Target, Armadillo repeat-containing protein 1: MASAESDALAVVTQLKELASDPMNRRAIVQDQGCLPGLILFLDHSNPQVVYAALLAIRYLAECRANREKLKEELGMMVSLQKVLDQAAGVCVRTLC

Starting nanobody, numbered sequentially along its chain: DVQLQESGGGSVQAGGSLTLSCTASGLTSGINIGGWYRQAPGKERELIATILSSGNTIYKDSVQGRFIITRDNTGDNTKSTVTLQMNRLKPEDTAVYYCNTLDFTGYSRTWGQGTRVTVSS

This is the structural model for those sequences.
């Protein structure tokens, strides 16, 4: 039986894969549910889930038109800062 | 737990149309993503259409302009029906089609059982 943690990884990984295609990035950010979903996964206890969410956000930010909306999304910057603080002694790529 | 029931499919001649339907139940919120994948014999399963939480759609190039994904949520957001309208079908569209639902707040990814589509020339 899959655990909730393993299901969360599958969900965020599929969203990351969608974001990896440049053609999808505007649609994902403009959709009102996807960014709150990514923020949810940034607060996850499993580092693999957090890492996949960070990669998804990095892909979305590669589209310049998305950057203002990503910054303005309620909770995004707070959650990203928390992840950066948590990783202070660990090598984590800068995604913002 | 999210459960999916697929319907539709079958055989059609090239140029024809089919409609696939996928009803998800047990959703925990309105934050969900619906998708259709397909797998032709001997090939990898590929994502062909996605409908995002607020209704924005994404299509693979090979189906863009021919396939239309839509969704109808019930008023309590625990149930969602995703439909794939497939037009101007080609023999290359022959595959088993799978619906897929991501329930963000329930942390679940659920697959349908698979629906066979055969397009004859």
């Amino acid at each position: 039986m899959a655990s909730a943690e393993s299901d969360a990884l599958a969900v965020v990984t599929q969203l990351k894969e969608l974001a990896s295609d440049p053609m999808n990035r505007r649609a994902i950010v403009q959709d009102q549910g996807c960014l709150p979903g990514l923020i949810l996964f940034l607060d996850h206890s499993n580092p693999q889930v957090v890492y996949a969410a960070l990669l998804a956000i990095r892909y979305l930010a590669e589209c310049r038109a998305n950057r203002e909306k990503l910054k303005e999304e309620l909770g995004m910057m707070v959650s990203l800062q928390k992840v950066l603080d948590q990783a202070a002694g660990v090598c984590v790529r800068t995604l913002c | 737990d999210v459960q999916l029931q697929e319907s539709g499919g079958g055989s059609v001649q090239a140029g024809g149309s089919l409609t696939l339907s996928c009803t998800a139940s047990g959703l925990t919120s309105g934050i969900n993503i619906g998708g259709w994948y397909r797998q032709a014999p001997g090939k990898e399963r590929e994502l062909i259409a996605t409908i995002l939480s607020s209704g924005n759609t994404i299509y693979k190039d090979s189906v863009q302009g021919r396939f239309i994904i839509t969704r109808d949520n019930t008023g309590d957001n625990t149930k969602s029906t995703v439909t794939l309208q497939m037009n101007r079908l080609k023999p290359e569209d022959t595959a088993v089609y799978y619906c897929n639902t991501l329930d963000f707040t329930g942390y679940s990814r659920t697959w349908g059982q698979g629906t066979r589509v055969t397009v004859s020339s």

All structures were predicted, and the binding outcomes were computed from them rather than measured.

## Trial 1

I58L weakened predicted binding. In CDR2, isoleucine had rested against target N24 and A27, whereas leucine kept only N24, and binder L52 lost target I28. The altered branching may have fitted this helical surface less well, despite some contacts gained elsewhere. The starting design remained the template.

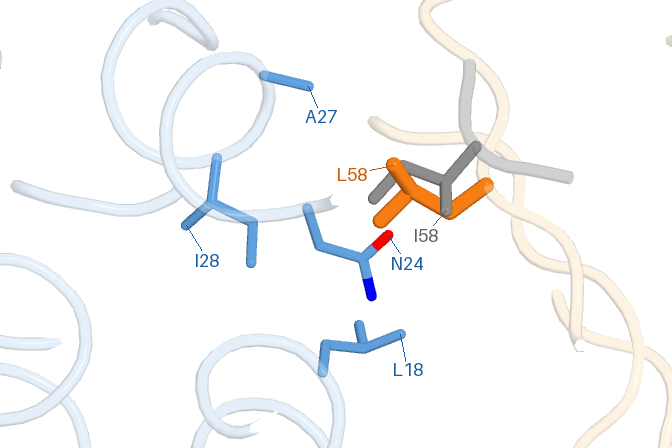
I58L near target L18, N24, A27 and I28, with the old side chain gray, the new one orange and target residues blue. Dashes in these pictures mark polar contacts in a single prediction; the discussion ignores those that don't recur across predictions.

## Trial 2

The S54K/T105V/Y107R/R109Y variant was predicted to be a far weaker binder than the template and could not be placed reliably. It removed the ring of binder Y107 from target A8, L40, F41 and H44, and the arginine that hydrogen-bonded to target Q14. No single mutation could be blamed.

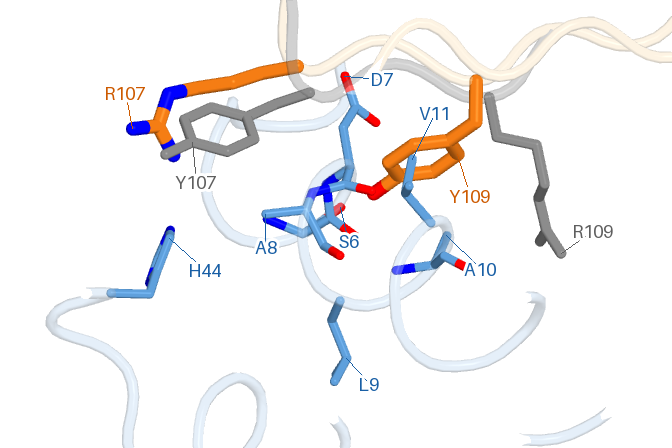
Y107R and R109Y, overlaid on the template pose, near target D7, A8, A10 and H44.

## Trial 3

The binder bearing S53T was predicted to engage the target more tightly than the template did. In CDR2, serine had bonded to target D31 through its backbone alone. Threonine kept that bond, added hydrogen bonds to target D31 and the G33 backbone, and packed against G33. Its methyl group probably helped orient the hydroxyl. S53T was carried forward.

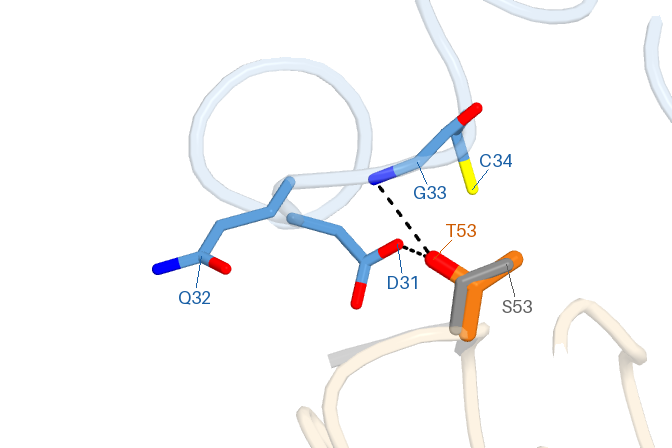
S53T beside target D31, Q32, G33 and C34.

## Trial 4

F104L improved predicted binding and entered the template. The CDR3 phenylalanine had touched target V11, L15 and G37, while leucine retained only L15. The contacts did not explain the gain, although a smaller hydrophobic side chain may have settled more easily between the helices.

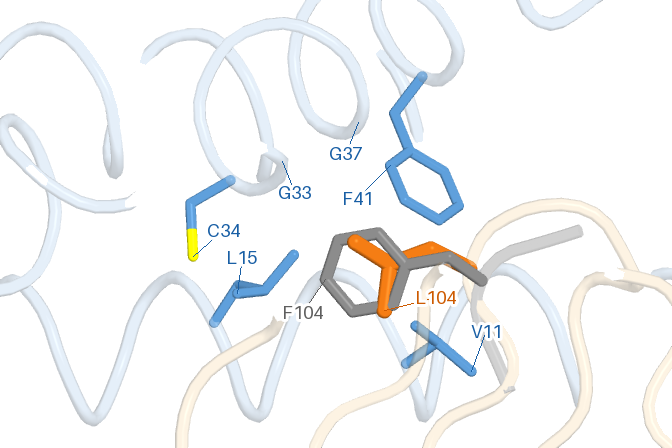
F104L among target V11, L15, G37 and F41.

## Trial 5

The T105I variant was computed to be neither stronger nor weaker than the template and was not kept. This CDR3 threonine only grazed target L40, and isoleucine found no lasting contact, suggesting a peripheral position.

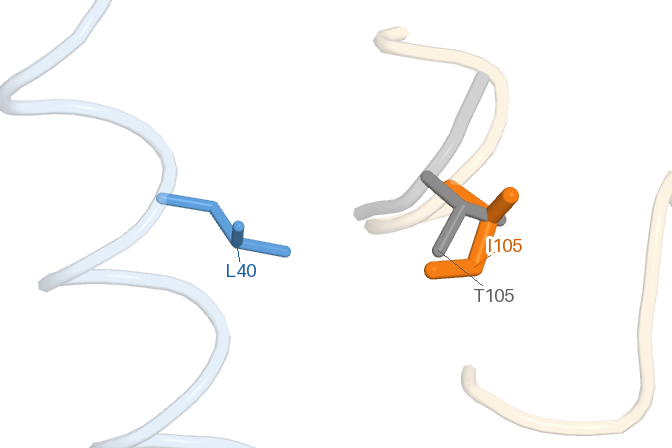
T105I near target L40.

## Trial 6

With N56K/L102I/L104V/Y107Q, the binder was expected to hold the target far less tightly, and no dependable binding mode emerged. In the template, binder N56 met target D31, and the three CDR3 side chains covered target A8, V11, Q14, L15, F41 and H44. Reshaping so much of this largely hydrophobic surface at once may have undone its fit.

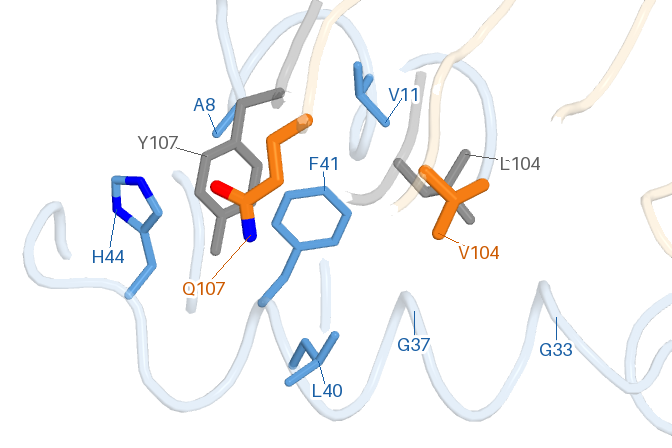
Y107Q and L104V near target A8, V11, G37, F41 and H44.

## Trial 7

I31Y/S54Y/L102F/S108Y weakened modelled binding. Binder F102 reached target L15 and L18 as well as V11 and Q14, and binder Y108 met target S6, but Y31 in CDR1 found no stable partner. Binder Y54 kept its backbone bond to target D31 while losing serine's side-chain bonds to D31 and the Q32 backbone. The added aromatic packing may not have offset those polar losses.

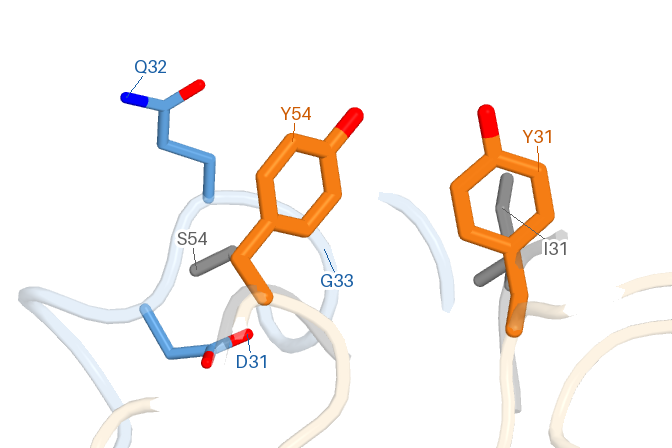
S54Y and I31Y beside target D31, Q32 and G33.

## Trial 8

The I58L/L102D/T105I/Y107G variant was predicted to be the stronger binder and became the template. Binder G107 exchanged tyrosine's packing against target A8, F41 and H44 for a backbone-to-backbone hydrogen bond with A8, perhaps because glycine let CDR3 approach closely. Binder L58 added target L18 to its N24 contact, binder D102 kept target V11 but lost Q14, and binder I105 remained marginal.

Elsewhere, binder L47 gained target Q14 and binder L104 gained target G37. Binder L52 lost target A27, and binder N100 and R109 lost their hydrogen bonds to target Q14. The gain could not be assigned to one mutation: tested singly on earlier templates, I58L had been unfavorable and T105I neutral.

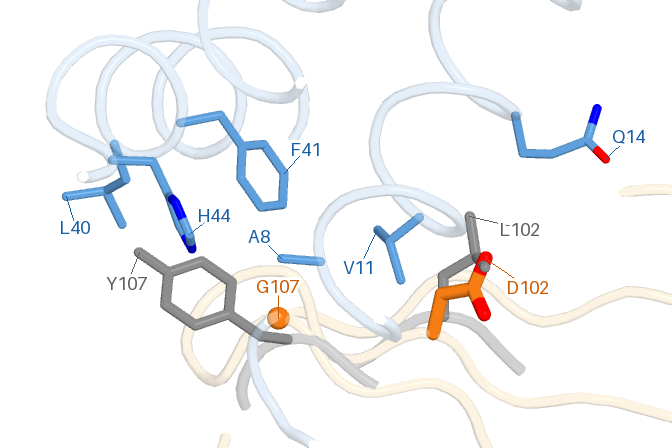
Y107G and L102D near target A8, V11, Q14, F41 and H44.

## Trial 9

The binder carrying L52V/T53V/D102N/S108Y was predicted to engage far less tightly than the new template, with no well-defined orientation. Binder L52 had nestled against target I28, D31 and C34. Valine shortened that side chain and, at position 53, removed the hydrogen-bonding hydroxyl. Either could have loosened CDR2, though the CDR3 mutations may also have contributed.

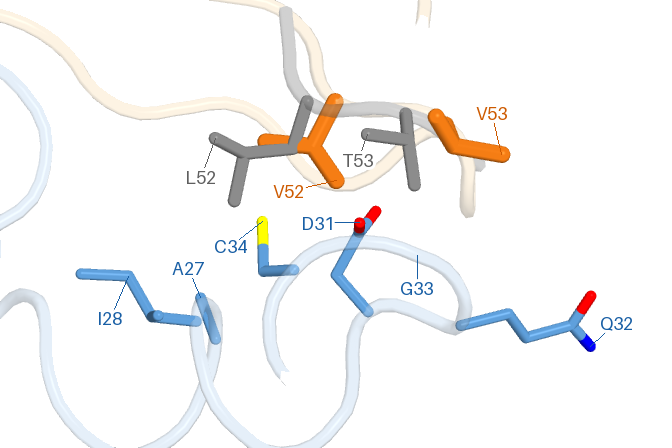
L52V and T53V, overlaid on the template pose, near target I28, D31, G33 and C34.

## Trial 10

I31V/L52A/D102E/L104I greatly weakened predicted binding and left the complex uncertain. Alanine was probably too short to replace binder L52 against target I28 and C34, while isoleucine changed the shape presented to target L15 and G37. These effects were not separated from those of the other mutations.

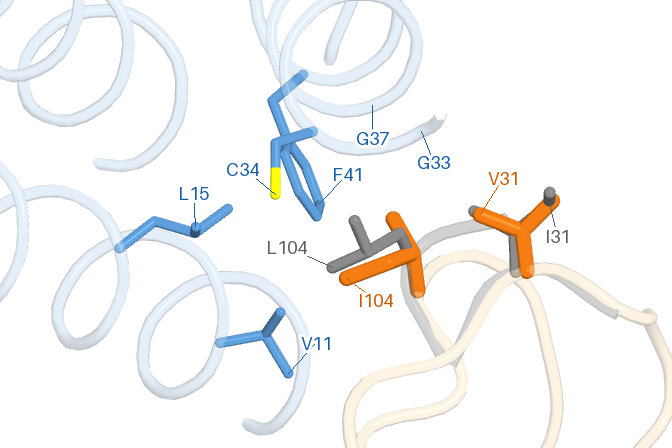
L104I and I31V, overlaid on the template pose, near target V11, L15, G33 and G37.

## Trial 11

The R109E variant was by far the weaker binder in the prediction and had no reliable placement. The CDR3 arginine had lain against target A10, close to the acidic D7. Reversing its charge plausibly introduced repulsion, as well as shortening the side chain available for packing.

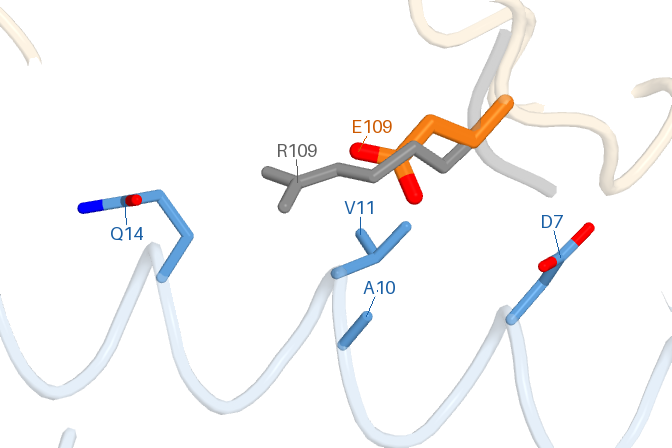
R109E, overlaid on the template pose, beside target D7, A10, V11 and Q14.

## Trial 12

The binder bearing L52N/L58P/G107E/S108A was computed to engage much less tightly, without a credible docked arrangement. It replaced both CDR2 leucines that covered target L18, N24, I28, D31 and C34, together with the glycine bonded to target A8. Added polarity at position 52 or a backbone distorted by proline could have contributed.

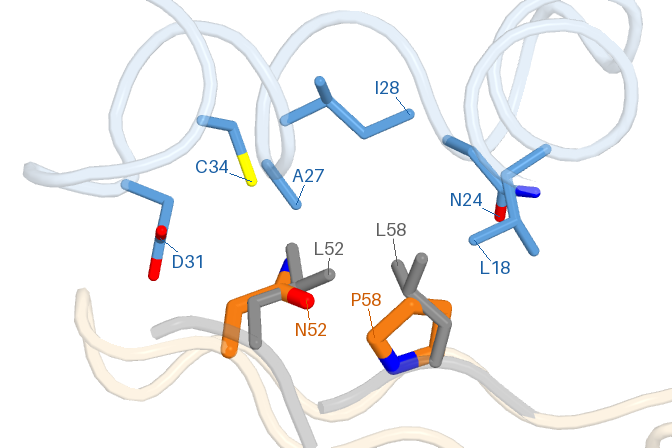
L52N and L58P, overlaid on the template pose, near target L18, N24, I28 and C34.

## Trial 13

G34M/S54G/S108R/R109E sharply reduced predicted binding, and new contacts could not be assigned. Binder G34 and S108 had made little or no target contact, whereas binder S54 had bonded to target D31 and Q32. R109E was already damaging alone, and a set that included a neighboring arginine did not rescue it.

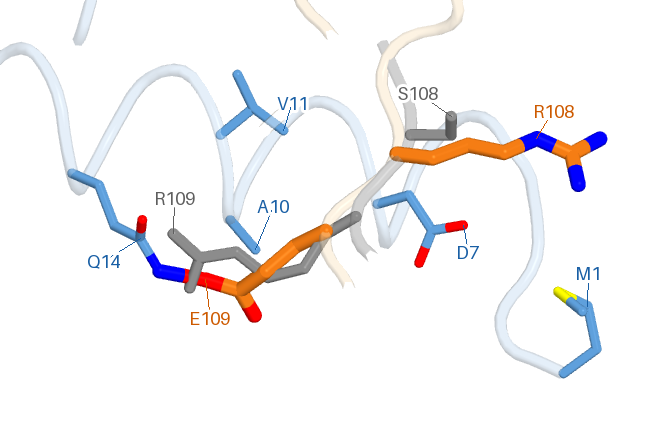
R109E and S108R near target D7, A10, V11 and Q14.

## Trial 14

The S54N variant was modelled as a much weaker binder, with no trustworthy position on the target. Serine's hydroxyl had hydrogen-bonded to target D31 and the Q32 backbone. Asparagine is also polar, but its longer amide probably could not reproduce that geometry. Bulk alone seemed an incomplete explanation, since the tyrosine variant of trial 7 had remained docked.

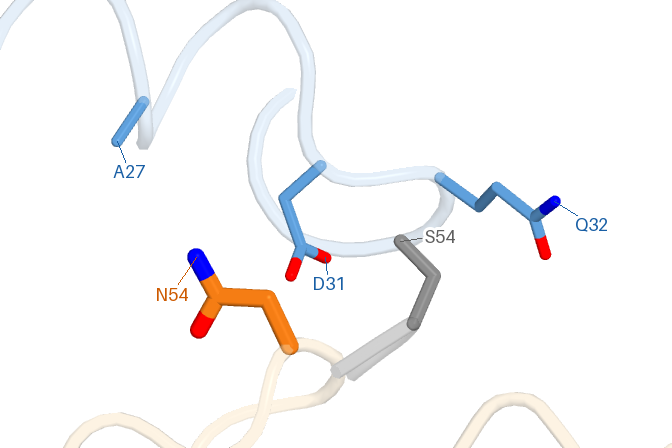
S54N beside target A27, D31 and Q32.

## Trial 15

With L52M/N56D/L58P/G107A, the binder was predicted to hold the target far less tightly, and its placement was unresolved. N56D put a negative charge where asparagine had touched target D31, which may have been repulsive. The loss of both packing leucines in CDR2, or of the glycine next to target A8, offered other possible causes.

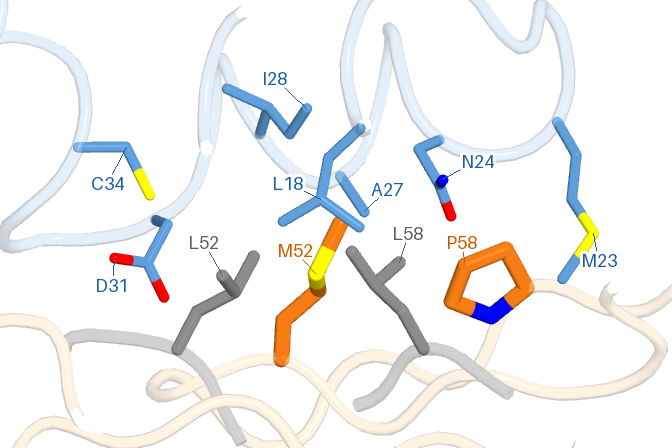
L52M and L58P near target L18, N24, I28, D31 and C34.

## Trial 16

T50L greatly weakened computed binding and yielded no dependable complex. This CDR2 threonine had only brushed target L18, so its contacts did not explain the loss. The larger leucine may have crowded the interface or neighboring binder side chains.

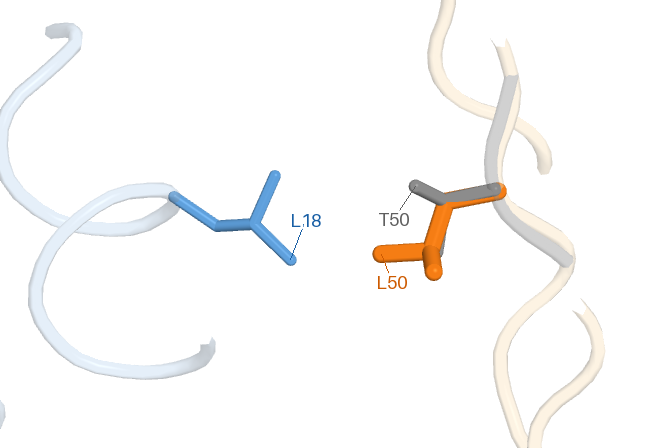
T50L, overlaid on the template pose, near target L18.

## Trial 17

The S54G/L58I/S108Q/R109I variant was predicted to be far weaker, although it remained docked. Binder G54 bonded to target D31 and Q32 through its backbone only, and binder I58 lost target L18. Binder I109 merely skimmed the helix around target A10, binder Q108 stayed marginal, and binder L47 lost target Q14. New hydrogen bonds from binder T53, G55 and N56 to target C34, D31 and A27, respectively, apparently did not compensate.

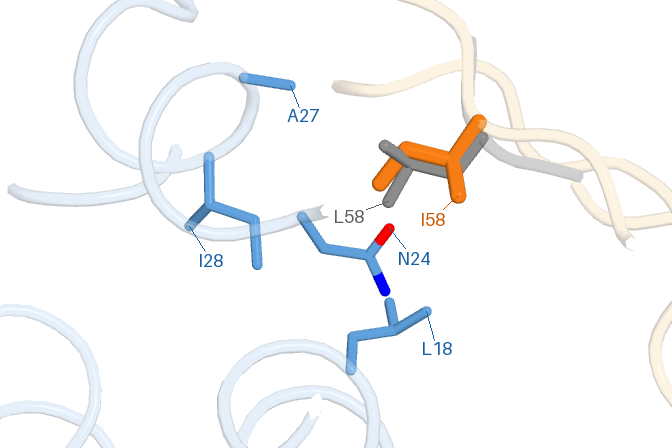
L58I near target L18, N24, A27 and I28.

## Trial 18

The binder bearing L104F was expected to engage far less tightly than the template and could not be positioned with confidence. Leucine had fitted against target L15 and G37. The preference for leucine agreed with trial 4, but phenylalanine had been accommodated in the starting design, suggesting that the trial 8 mutations left less room for a ring.

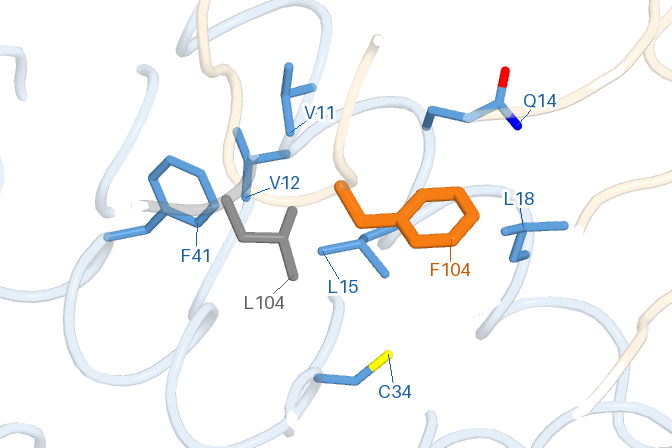
L104F, overlaid on the template pose, among target V11, L15, L18, C34 and F41.

## Trial 19

D102E weakened predicted binding and was not kept. Both acidic side chains rested on target V11, so the contacts gave no explanation. With charge unchanged, glutamate's extra length or flexibility may have been the cost.

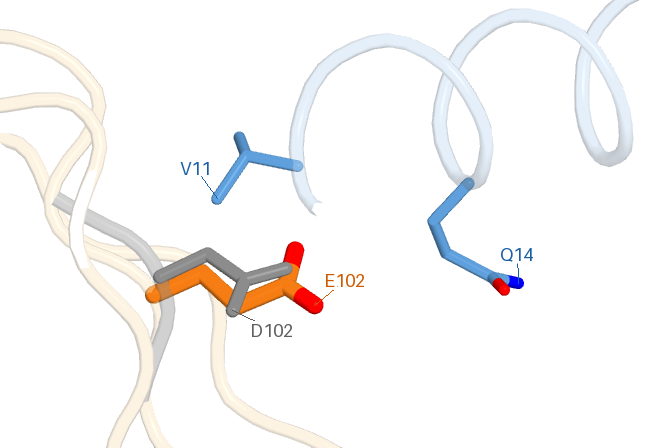
D102E beside target V11 and Q14.

## Final design

The best design was the template from trial 8, carrying S53T/I58L/L102D/F104L/T105I/Y107G. It was predicted to bind far better than the starting nanobody, with a confidently modelled interface.

Final sequence: DVQLQESGGGSVQAGGSLTLSCTASGLTSGINIGGWYRQAPGKERELIATILTSGNTLYKDSVQGRFIITRDNTGDNTKSTVTLQMNRLKPEDTAVYYCNTDDLIGGSRTWGQGTRVTVSS

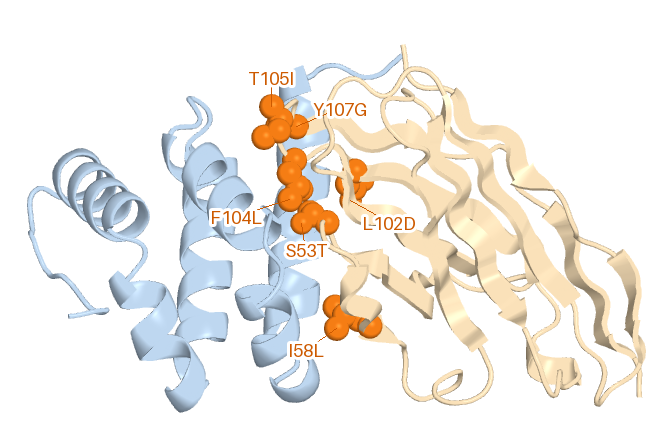
The final complex, with the target pale blue, the binder pale orange and side chains that differ from the start as orange spheres.

## What the predictions favored

The predictions favored small hydroxyl side chains, binder T53 and S54, against target D31 to G33. Beside them, binder L52 and L58 packed on the helices, although leucine at 58 was favorable only as part of a combination. In CDR3, leucine was preferred to phenylalanine at 104 against target L15, aspartate to glutamate at 102 against target V11, and arginine to glutamate at 109 near target D7 and A10. Binder G107 supplied a backbone bond to target A8, and framework Y37 and L47 met target Q14, though none of these was tested alone.

The clearest changes to avoid were an acid at binder position 109, a ring at 104, asparagine at 54 and leucine at 50. Every variant that replaced binder L52 or G107, or put proline at 58, was also predicted to bind far more weakly, but each carried other mutations as well.